The target is a bacterial ABC-type quaternary amine transporter, possibly just one domain of it.

Target sequence: MIPVLKNINLDIQQGEFISLVGPSGCGKTTTLRIIADLISPSSGTVLIGGQTPRQARLQRRYGMVFQSAVLYDWRTVIKNVMLPLEIMKLPRQEQLQRAEAMLDMVGLKDYATHYPGQLSGGMQQRVGIARALALKPDILLMDEPFSALDEFTREKLHEDLLQIWQKTHKTIVFVTHNIAEAVYLSDRVCVMSPHPGRISNIIEIGLPRPRNPQAKTSATFSAYVNLVRSSFEGV

Starting nanobody, numbered sequentially along the chain: QVQLVESGGGLVQAGDSLRLSCAASGRTDDIDELGWFRQAPGKERERVASILLSDDSTDYADSVKGRFTISRDNAKRTLYLQMNTLKPEDTAVYYCAAFELYFPPYWGQGTQVTVSS

Folding the sequences together gives this model.
């Protein structure tokens, strides 16, 4: 199904962590693809750090992480992380140095010569994050990156992602069905509605940075979760 | 978005050669790597060979090194697999695959190769 999107207007600030939430068919993935300049919007305007999606794509400014890590089984872990650098024809020594640094950042330096099939799902997602970071993009686009993982693994990766974000000041666009995840991770939660796909509300999350996992049991956290939930139009 | 159609399979004798072709159409400008995979009955799909489009570097499974050659014709949007010195264990459905960085692969429908002893 290809959803019809109307009047998607979104100005994403540099360094911001923004989530898109909504039911299936509301246009979350299509909006992410517009941001990636993979399809043209029917109407509306999206800006990322003051640039259009076209400008960001032409400058190779983004990396992507999907629900499946989409790793190449015939490549070692380090060769998977090197792949964007090979495509961009960076010198071999620089490819290796960057890939090692990104694996170290996600805590997988010792697994460089392993193959994806030797890794847990959470480890594979960390390889996917390292690969997405290898080109040093300003923008990280994530489409339900943790939805297939068990709760413990997902919570660990939330903290890892927030630490990476805090250290690198990347702009993150994070697509999820999980309202609590969106509230916990994000500066803003963009609530999308279907038929036509549109932004129905944008909610600023006033929880302190750095996030504390104990905040998830607070009344303030619950209030934000309820506010996002109440902003849904029916599916 | 990308359509892949394989051809060139068939029944041959051990020691024979075959050349597989894969025609690509649709939105191909963003493809970063092309490959041949195969799946024998009761086994998982395995990589046979791949070619990186940025510099035409190639990679082969150990079981086919020296016997198979991957190549492409960019003008015709066609990927080839030259298979020499075929063995009965090469019997499989052969699939063409196209890879766009970060996205799931695009697969063709496959072409049967059967190598009789």
């Amino acid at each position: 199904m290809i959803p019809v999107l109307k009047n998607i207007n979104l100005d994403i600030q540099q360094g911001e962590f923004i989530s898109l939430v909504g039911p299936s068919g509301c246009g979350k993935t299509t909006t992410l693809r517009i941001i990636a300049d993979l399809i043209s919007p029917s109407s509306g305007t999206v800006l990322i750090g003051g640039q259009t999606p076209r400008q960001a794509r032409l400058q190779r400014r983004y990396g992507m992480v999907f629900q499946s890590a989409v790793l190449y089984d015939w490549r070692t872990v380090i060769k998977n992380v090197m792949l964007p650098l090979e495509i961009m024809k960076l010198p071999r020594q620089e490819q290796l140095q960057r890939a090692e640094a990104m694996l170290d950042m996600v805590g997988l330096k010792d697994y460089a010569t392993h193959y994806p099939g030797q890794l847990s799902g959470g480890m594979q997602q960390r390889v996917g994050i390292a690969r997405a970071l290898a080109l040093k993009p300003d923008i990280l686009l994530m489409d339900e990156p943790f939805s297939a993982l068990d709760e413990f693994t997902r919570e660990k990766l939330h903290e890892d992602l927030l630490q990476i974000w805090q250290k690198t000041h990347k702009t993150i666009v994070f697509v999820t069905h999980n309202i609590a995840e969106a509230v916990y991770l994000s500066d803003r939660v963009c609530v999308m509605s279907p038929h036509p796909g549109r932004i129905s509300n944008i909610i600023e999350i006033g929880l302190p940075r750095p996030r504390n996992p104990q905040a998830k049991t607070s009344a303030t956290f619950s209030a934000y979760v309820n506010l996002v939930r109440s902003s849904f139009e029916g599916v | 978005q990308v359509q892949l159609v394989e051809s060139g399979g068939g029944l041959v004798q051990a020691g024979d050669s075959l050349r597989l072709s894969c025609a690509a159409s649709g939105r191909t400008d963003d493809i970063d790597e092309l490959g041949w995979f195969r799946q024998a009955p009761g086994k998982e799909r395995e990589r046979v060979a791949s070619i990186l489009l940025s510099d035409d570097s190639t990679d082969y499974a150990d079981s086919v090194k020296g016997r198979f050659t991957i190549s492409r014709d960019n003008a015709k949007r066609t990927l080839y697999l030259q298979m020499n010195t075929l063995k009965p264990e090469d019997t499989a459905v052969y699939y063409c695959a196209a890879f766009e960085l970060y996205f799931p692969p695009y697969w063709g429908q496959g072409t049967q190769v059967t190598v009789s002893s």

Every structure and outcome here comes from computation, not from measurement.

The model says D30P, in the nanobody's CDR1, leaves the interface about as strong as before. The aspartate forms a salt bridge with the target's R57, which the uncharged proline only grazes. That bridge appears dispensable, and the starting design remains the incumbent.

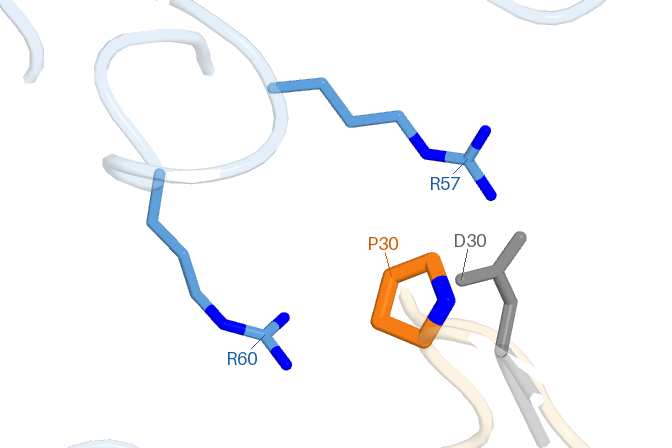
D30P near the target's R57 and R60, with the old side chain in gray, the new one in orange and target residues in blue. Dashes in these pictures mark polar contacts in a single prediction; some don't hold up in repeat predictions, and the text doesn't count them.

Predicted affinity following Y102R, in CDR3, turns out far lower. The tyrosine lies against the target's G63, M64, F66, R131 and A132, and with arginine the model cannot place the nanobody reliably. A positive charge probably suits neither this largely nonpolar patch nor the nearby R131.

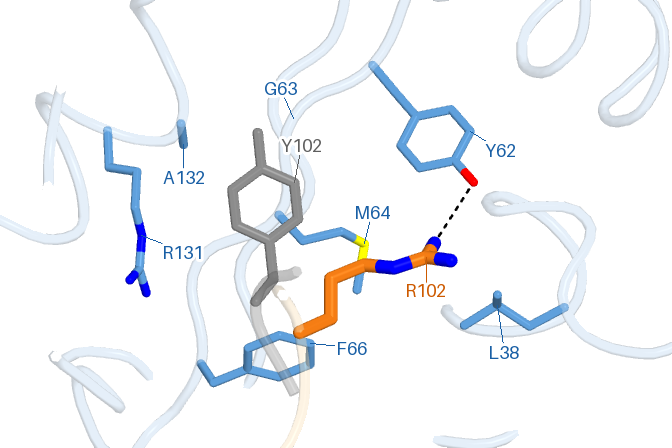
Y102R among target residues including M64, F66 and R131.

Scoring D30G suggests essentially unchanged binding. Glycine gives up the salt bridge to the target's R57, but the nanobody's neighboring D29 picks it up, which may cushion the loss. The incumbent stays.

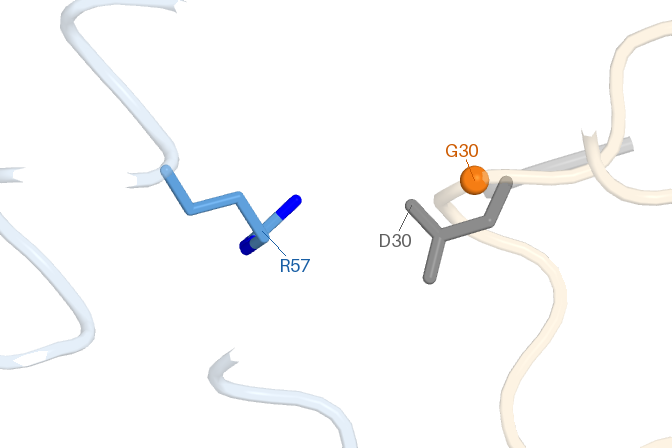
D30G beside the target's R57.

As for S54P, in CDR2, the nanobody is predicted to bind about as well as before. Serine hydrogen-bonds to the backbone of the target's E86 and touches I87 and K89. Proline loses the E86 bond but keeps the I87 contact and a backbone hydrogen bond to K89, so the hydroxyl seems optional. Serine is retained.

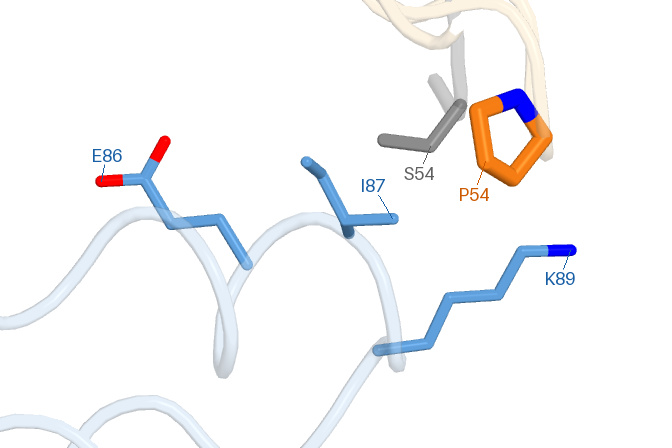
S54P with the target's E86, I87 and K89.

F103L, in CDR3, is expected to improve binding, and this design becomes the incumbent. Phenylalanine rests against the target's L38, M64 and F66, while leucine keeps only L38 and F66. Meanwhile, CDR1 gains salt bridges from R27 to the target's D37 and from D30 to its R54, although R27 also approaches the like-charged R54. The smaller side chain may let the nanobody settle into a better position.

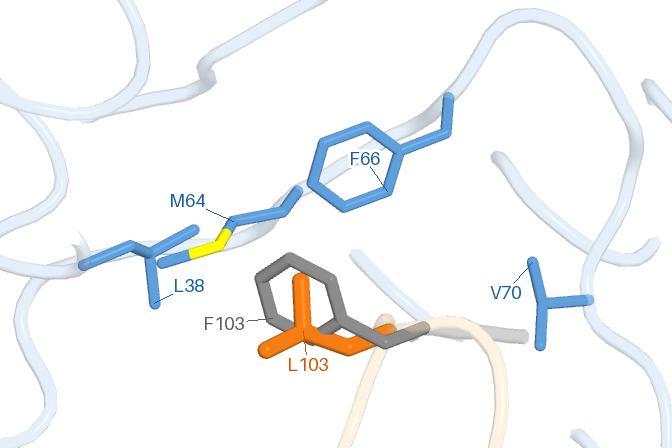
F103L with the target's L38, M64, F66 and V70.

The model says E100W, also in CDR3, greatly weakens the interface. Glutamate pairs with the target's R57, whereas tryptophan merely brushes its Y72. The nanobody's D30, L101 and Y102 also lose their respective contacts with the target's R54, L83 and R131. Trading a charge pair for a bulky ring seems to unsettle the surrounding interface.

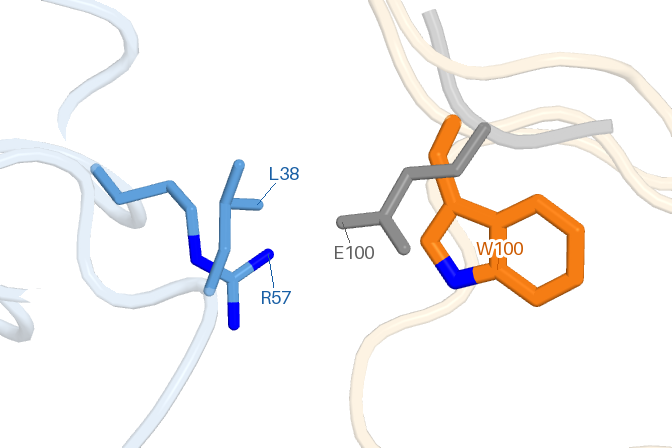
E100W near the target's L38 and R57.

Predicted affinity after D32Y, in CDR1, falls sharply. In the incumbent, aspartate bridges to the target's R60 and touches I87. Tyrosine hydrogen-bonds to the target's Y72 and nestles against L83 and I87, but the R60 bridge disappears, as do those from the nanobody's D30 to R54 and E100 to R57. The added contacts apparently cannot repay the lost charge pairs.

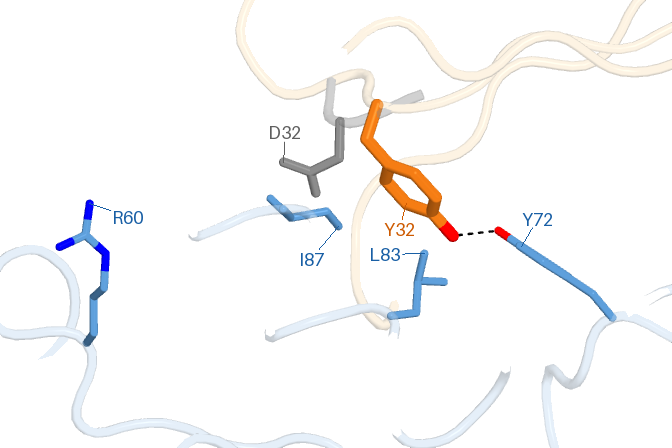
D32Y with the target's R60, Y72, L83 and I87.

Scoring D55T, in CDR2, suggests better binding, and the mutation joins F103L in the incumbent. Aspartate has no lasting contact here, while threonine leans against the target's K89. Its methyl group may suit the hydrocarbon stretch of the lysine, and removing a negative charge near the target's E86 could also help.

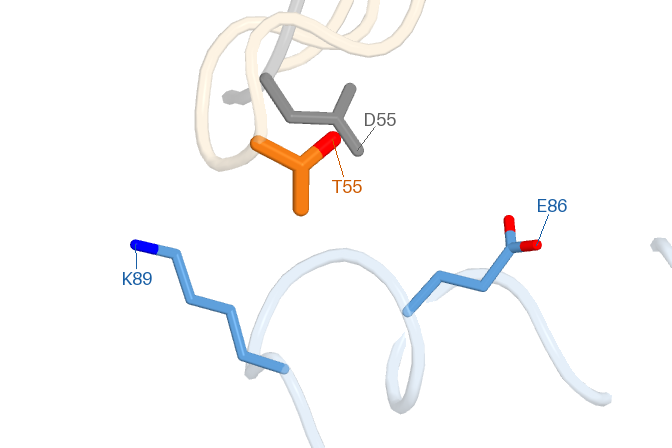
D55T beside the target's E86 and K89.

With L101R, in CDR3, the nanobody ends up binding far worse in the model. Leucine fits against the target's L83, P84 and I87, and the arginine design yields no trustworthy bound arrangement. A long, charged side chain is likely a poor match for this hydrophobic cluster.

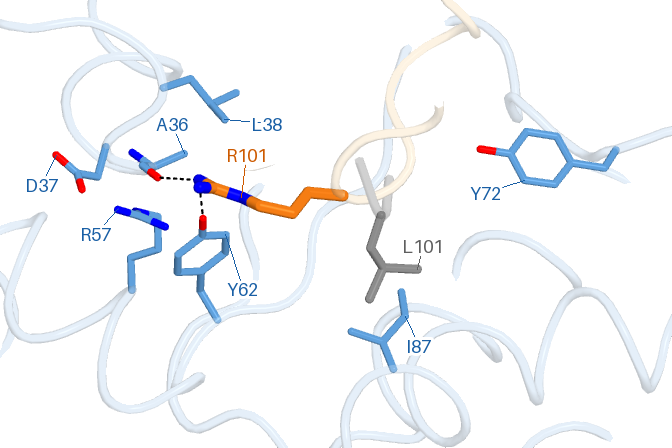
L101R with target residues including L38, R57, Y72 and I87.

R27N, in CDR1, is expected to leave binding roughly as is. Arginine forms a salt bridge and a hydrogen bond with the target's D37, but also sits near the positive R54 and R57. Asparagine gives up all of this, and the nanobody's D30 loses its snug contact with R57. Lost attraction and relieved repulsion may cancel, and the incumbent holds.

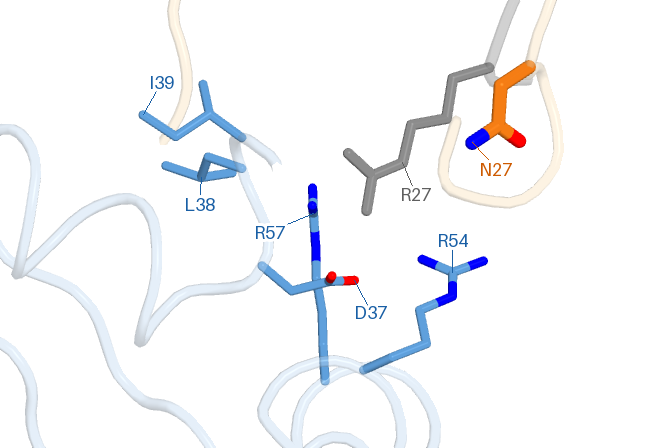
R27N near the target's D37, R54 and R57.

The model says D30T leaves the interface about as good as it was. Threonine still touches the target's R57 but cannot make aspartate's salt bridges to R54 and R57. Aspartate stays, though three neutral replacements now suggest that its charge matters little.

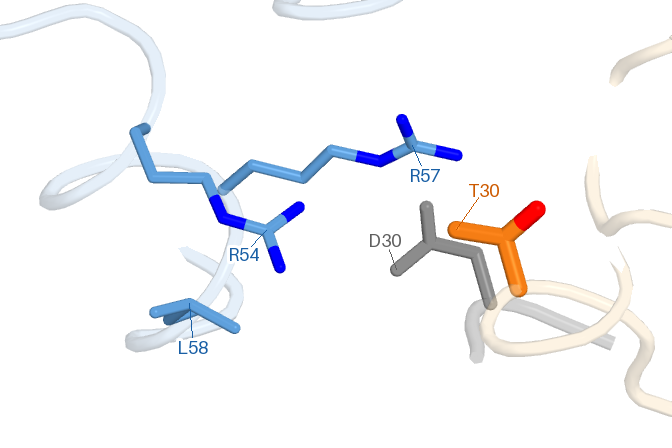
D30T with the target's R54, R57 and L58.

Computed affinity following D32L turns out much lower. Leucine keeps the contact with the target's I87 but loses the R60 salt bridge. Elsewhere, the nanobody's E33 gains a bridge to the target's R75, its S54 trades hydrogen bonds with I87 and K89 for one with E86, and its D30 loosens against R57. Both tyrosine and leucine remove the R60 pairing, which points to the value of a small acid here.

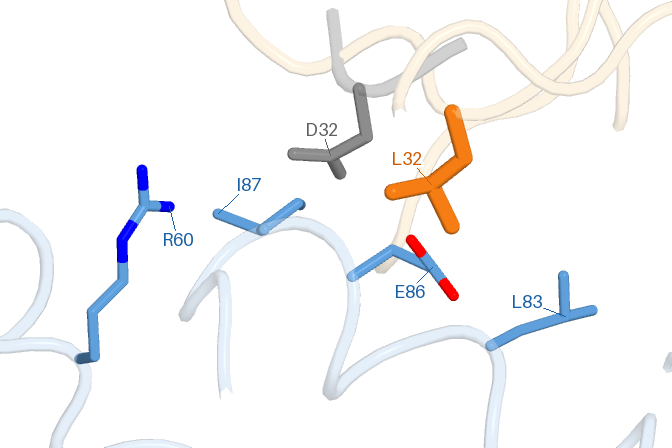
D32L with the target's R60, L83, E86 and I87.

Scoring Y102R again, now alongside F103L and D55T, suggests far poorer binding. Tyrosine covers the target's G63, M64, R131 and A132, and arginine once more leaves the model unsure where the nanobody sits. The gains elsewhere do not make this patch any more forgiving of the swap.

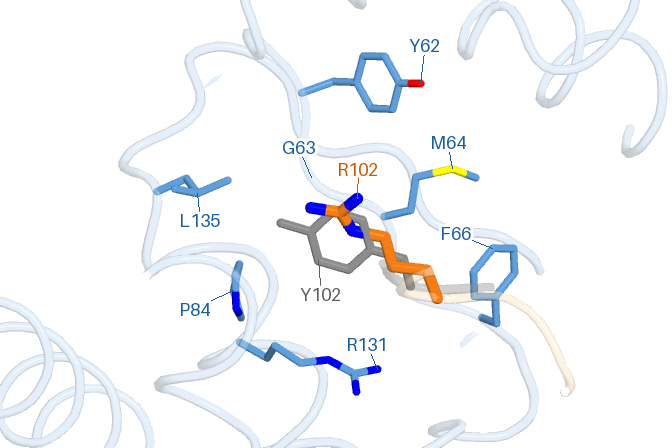
Y102R among target residues including G63, M64 and R131.

As for D29E, in CDR1, modelled binding ends up about the same. Aspartate has no consistent partner in the incumbent, and the longer glutamate only skims the target's R54. The extra reach buys little, and the mutation is not kept.

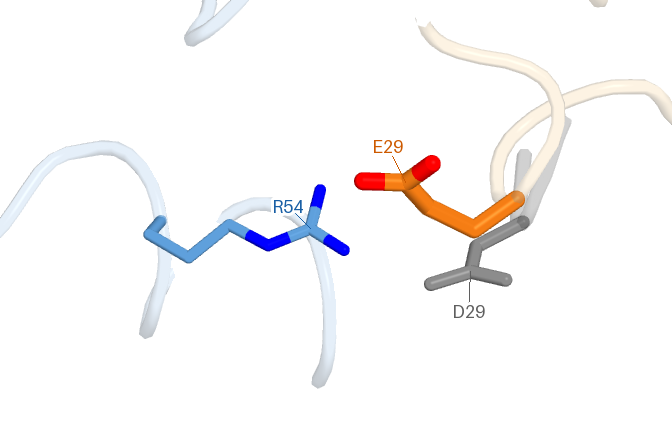
D29E near the target's R54.

F99I, in CDR3, is expected to strengthen binding, and it enters the incumbent. Isoleucine meets the same target residues as phenylalanine, Y72 and W74, so its own contacts do not explain the gain. Elsewhere, the nanobody's E33 bridges to the target's R75, L52 reaches I87, and the backbone of E100 hydrogen-bonds to Y72. A more compact side chain may allow a closer approach.

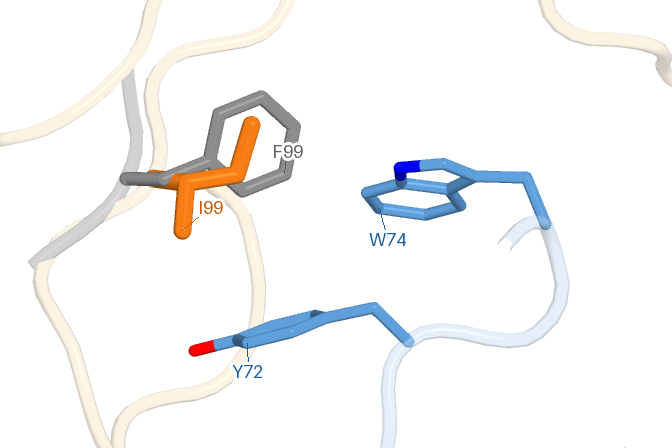
F99I against the target's Y72 and W74.

The model says L101W weakens the interface severely. Tryptophan keeps leucine's contacts with the target's L83, P84 and I87, adds R131 and L135, and makes a backbone hydrogen bond to Y72. However, the nanobody's Y102 loses its G63 contact and its own bond to Y72 while gaining L38, and R27 loses a hydrogen bond to L38. The large ring probably displaces its neighbor, so with arginine also faring badly, this site seems to need both modest size and nonpolar character.

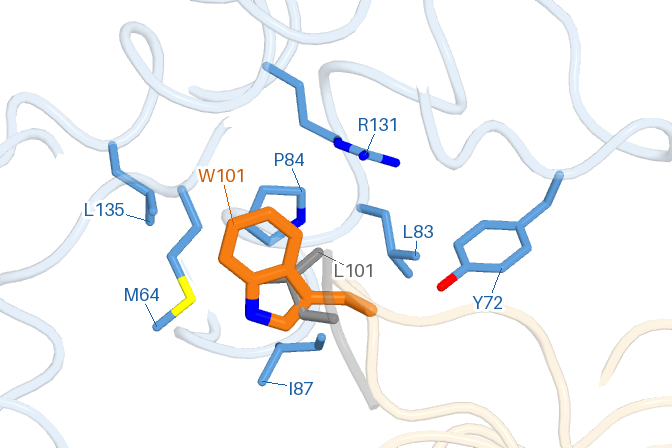
L101W with target residues including Y72, L83, I87 and R131.

The best design overall carries F103L, D55T and F99I. It has a confidently modelled interface and is predicted to bind far better than the starting nanobody.

Final sequence: QVQLVESGGGLVQAGDSLRLSCAASGRTDDIDELGWFRQAPGKERERVASILLSTDSTDYADSVKGRFTISRDNAKRTLYLQMNTLKPEDTAVYYCAAIELYLPPYWGQGTQVTVSS

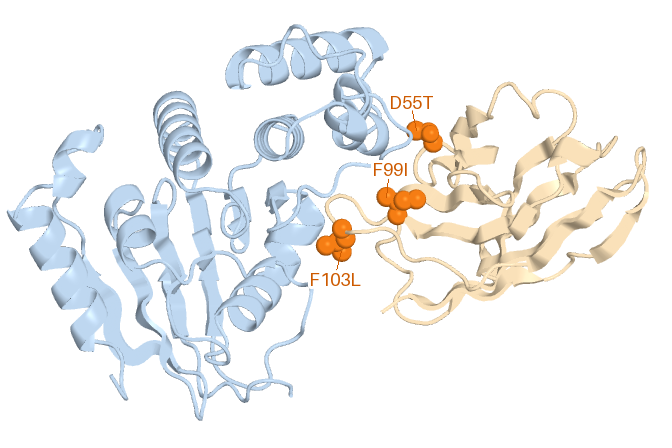
The final complex, with the target in pale blue, the nanobody in pale orange and side chains that differ from the start as orange spheres.

Against this target, the predictions favor a well-fitted, largely hydrophobic CDR3. The nanobody's L101 belongs against the target's L83, P84 and I87, and its Y102 against G63, M64, R131 and A132. Compact aliphatic side chains beat phenylalanine at position 99, facing the target's Y72 and W74, and at position 103, facing L38 and F66. Around this core, the model prefers acids at 32 and 100 to pair with the target's R60 and R57, and threonine over aspartate at 55, beside K89. Nanobody positions 27, 29, 30 and 54 tolerate the changes tried.

The predictions discourage arginine at 101 or 102, tryptophan at 100 or 101, and swapping D32 for a larger uncharged residue. Extra contacts at one position can cost more elsewhere, so the favored side chains are those that fit while leaving their neighbors well placed.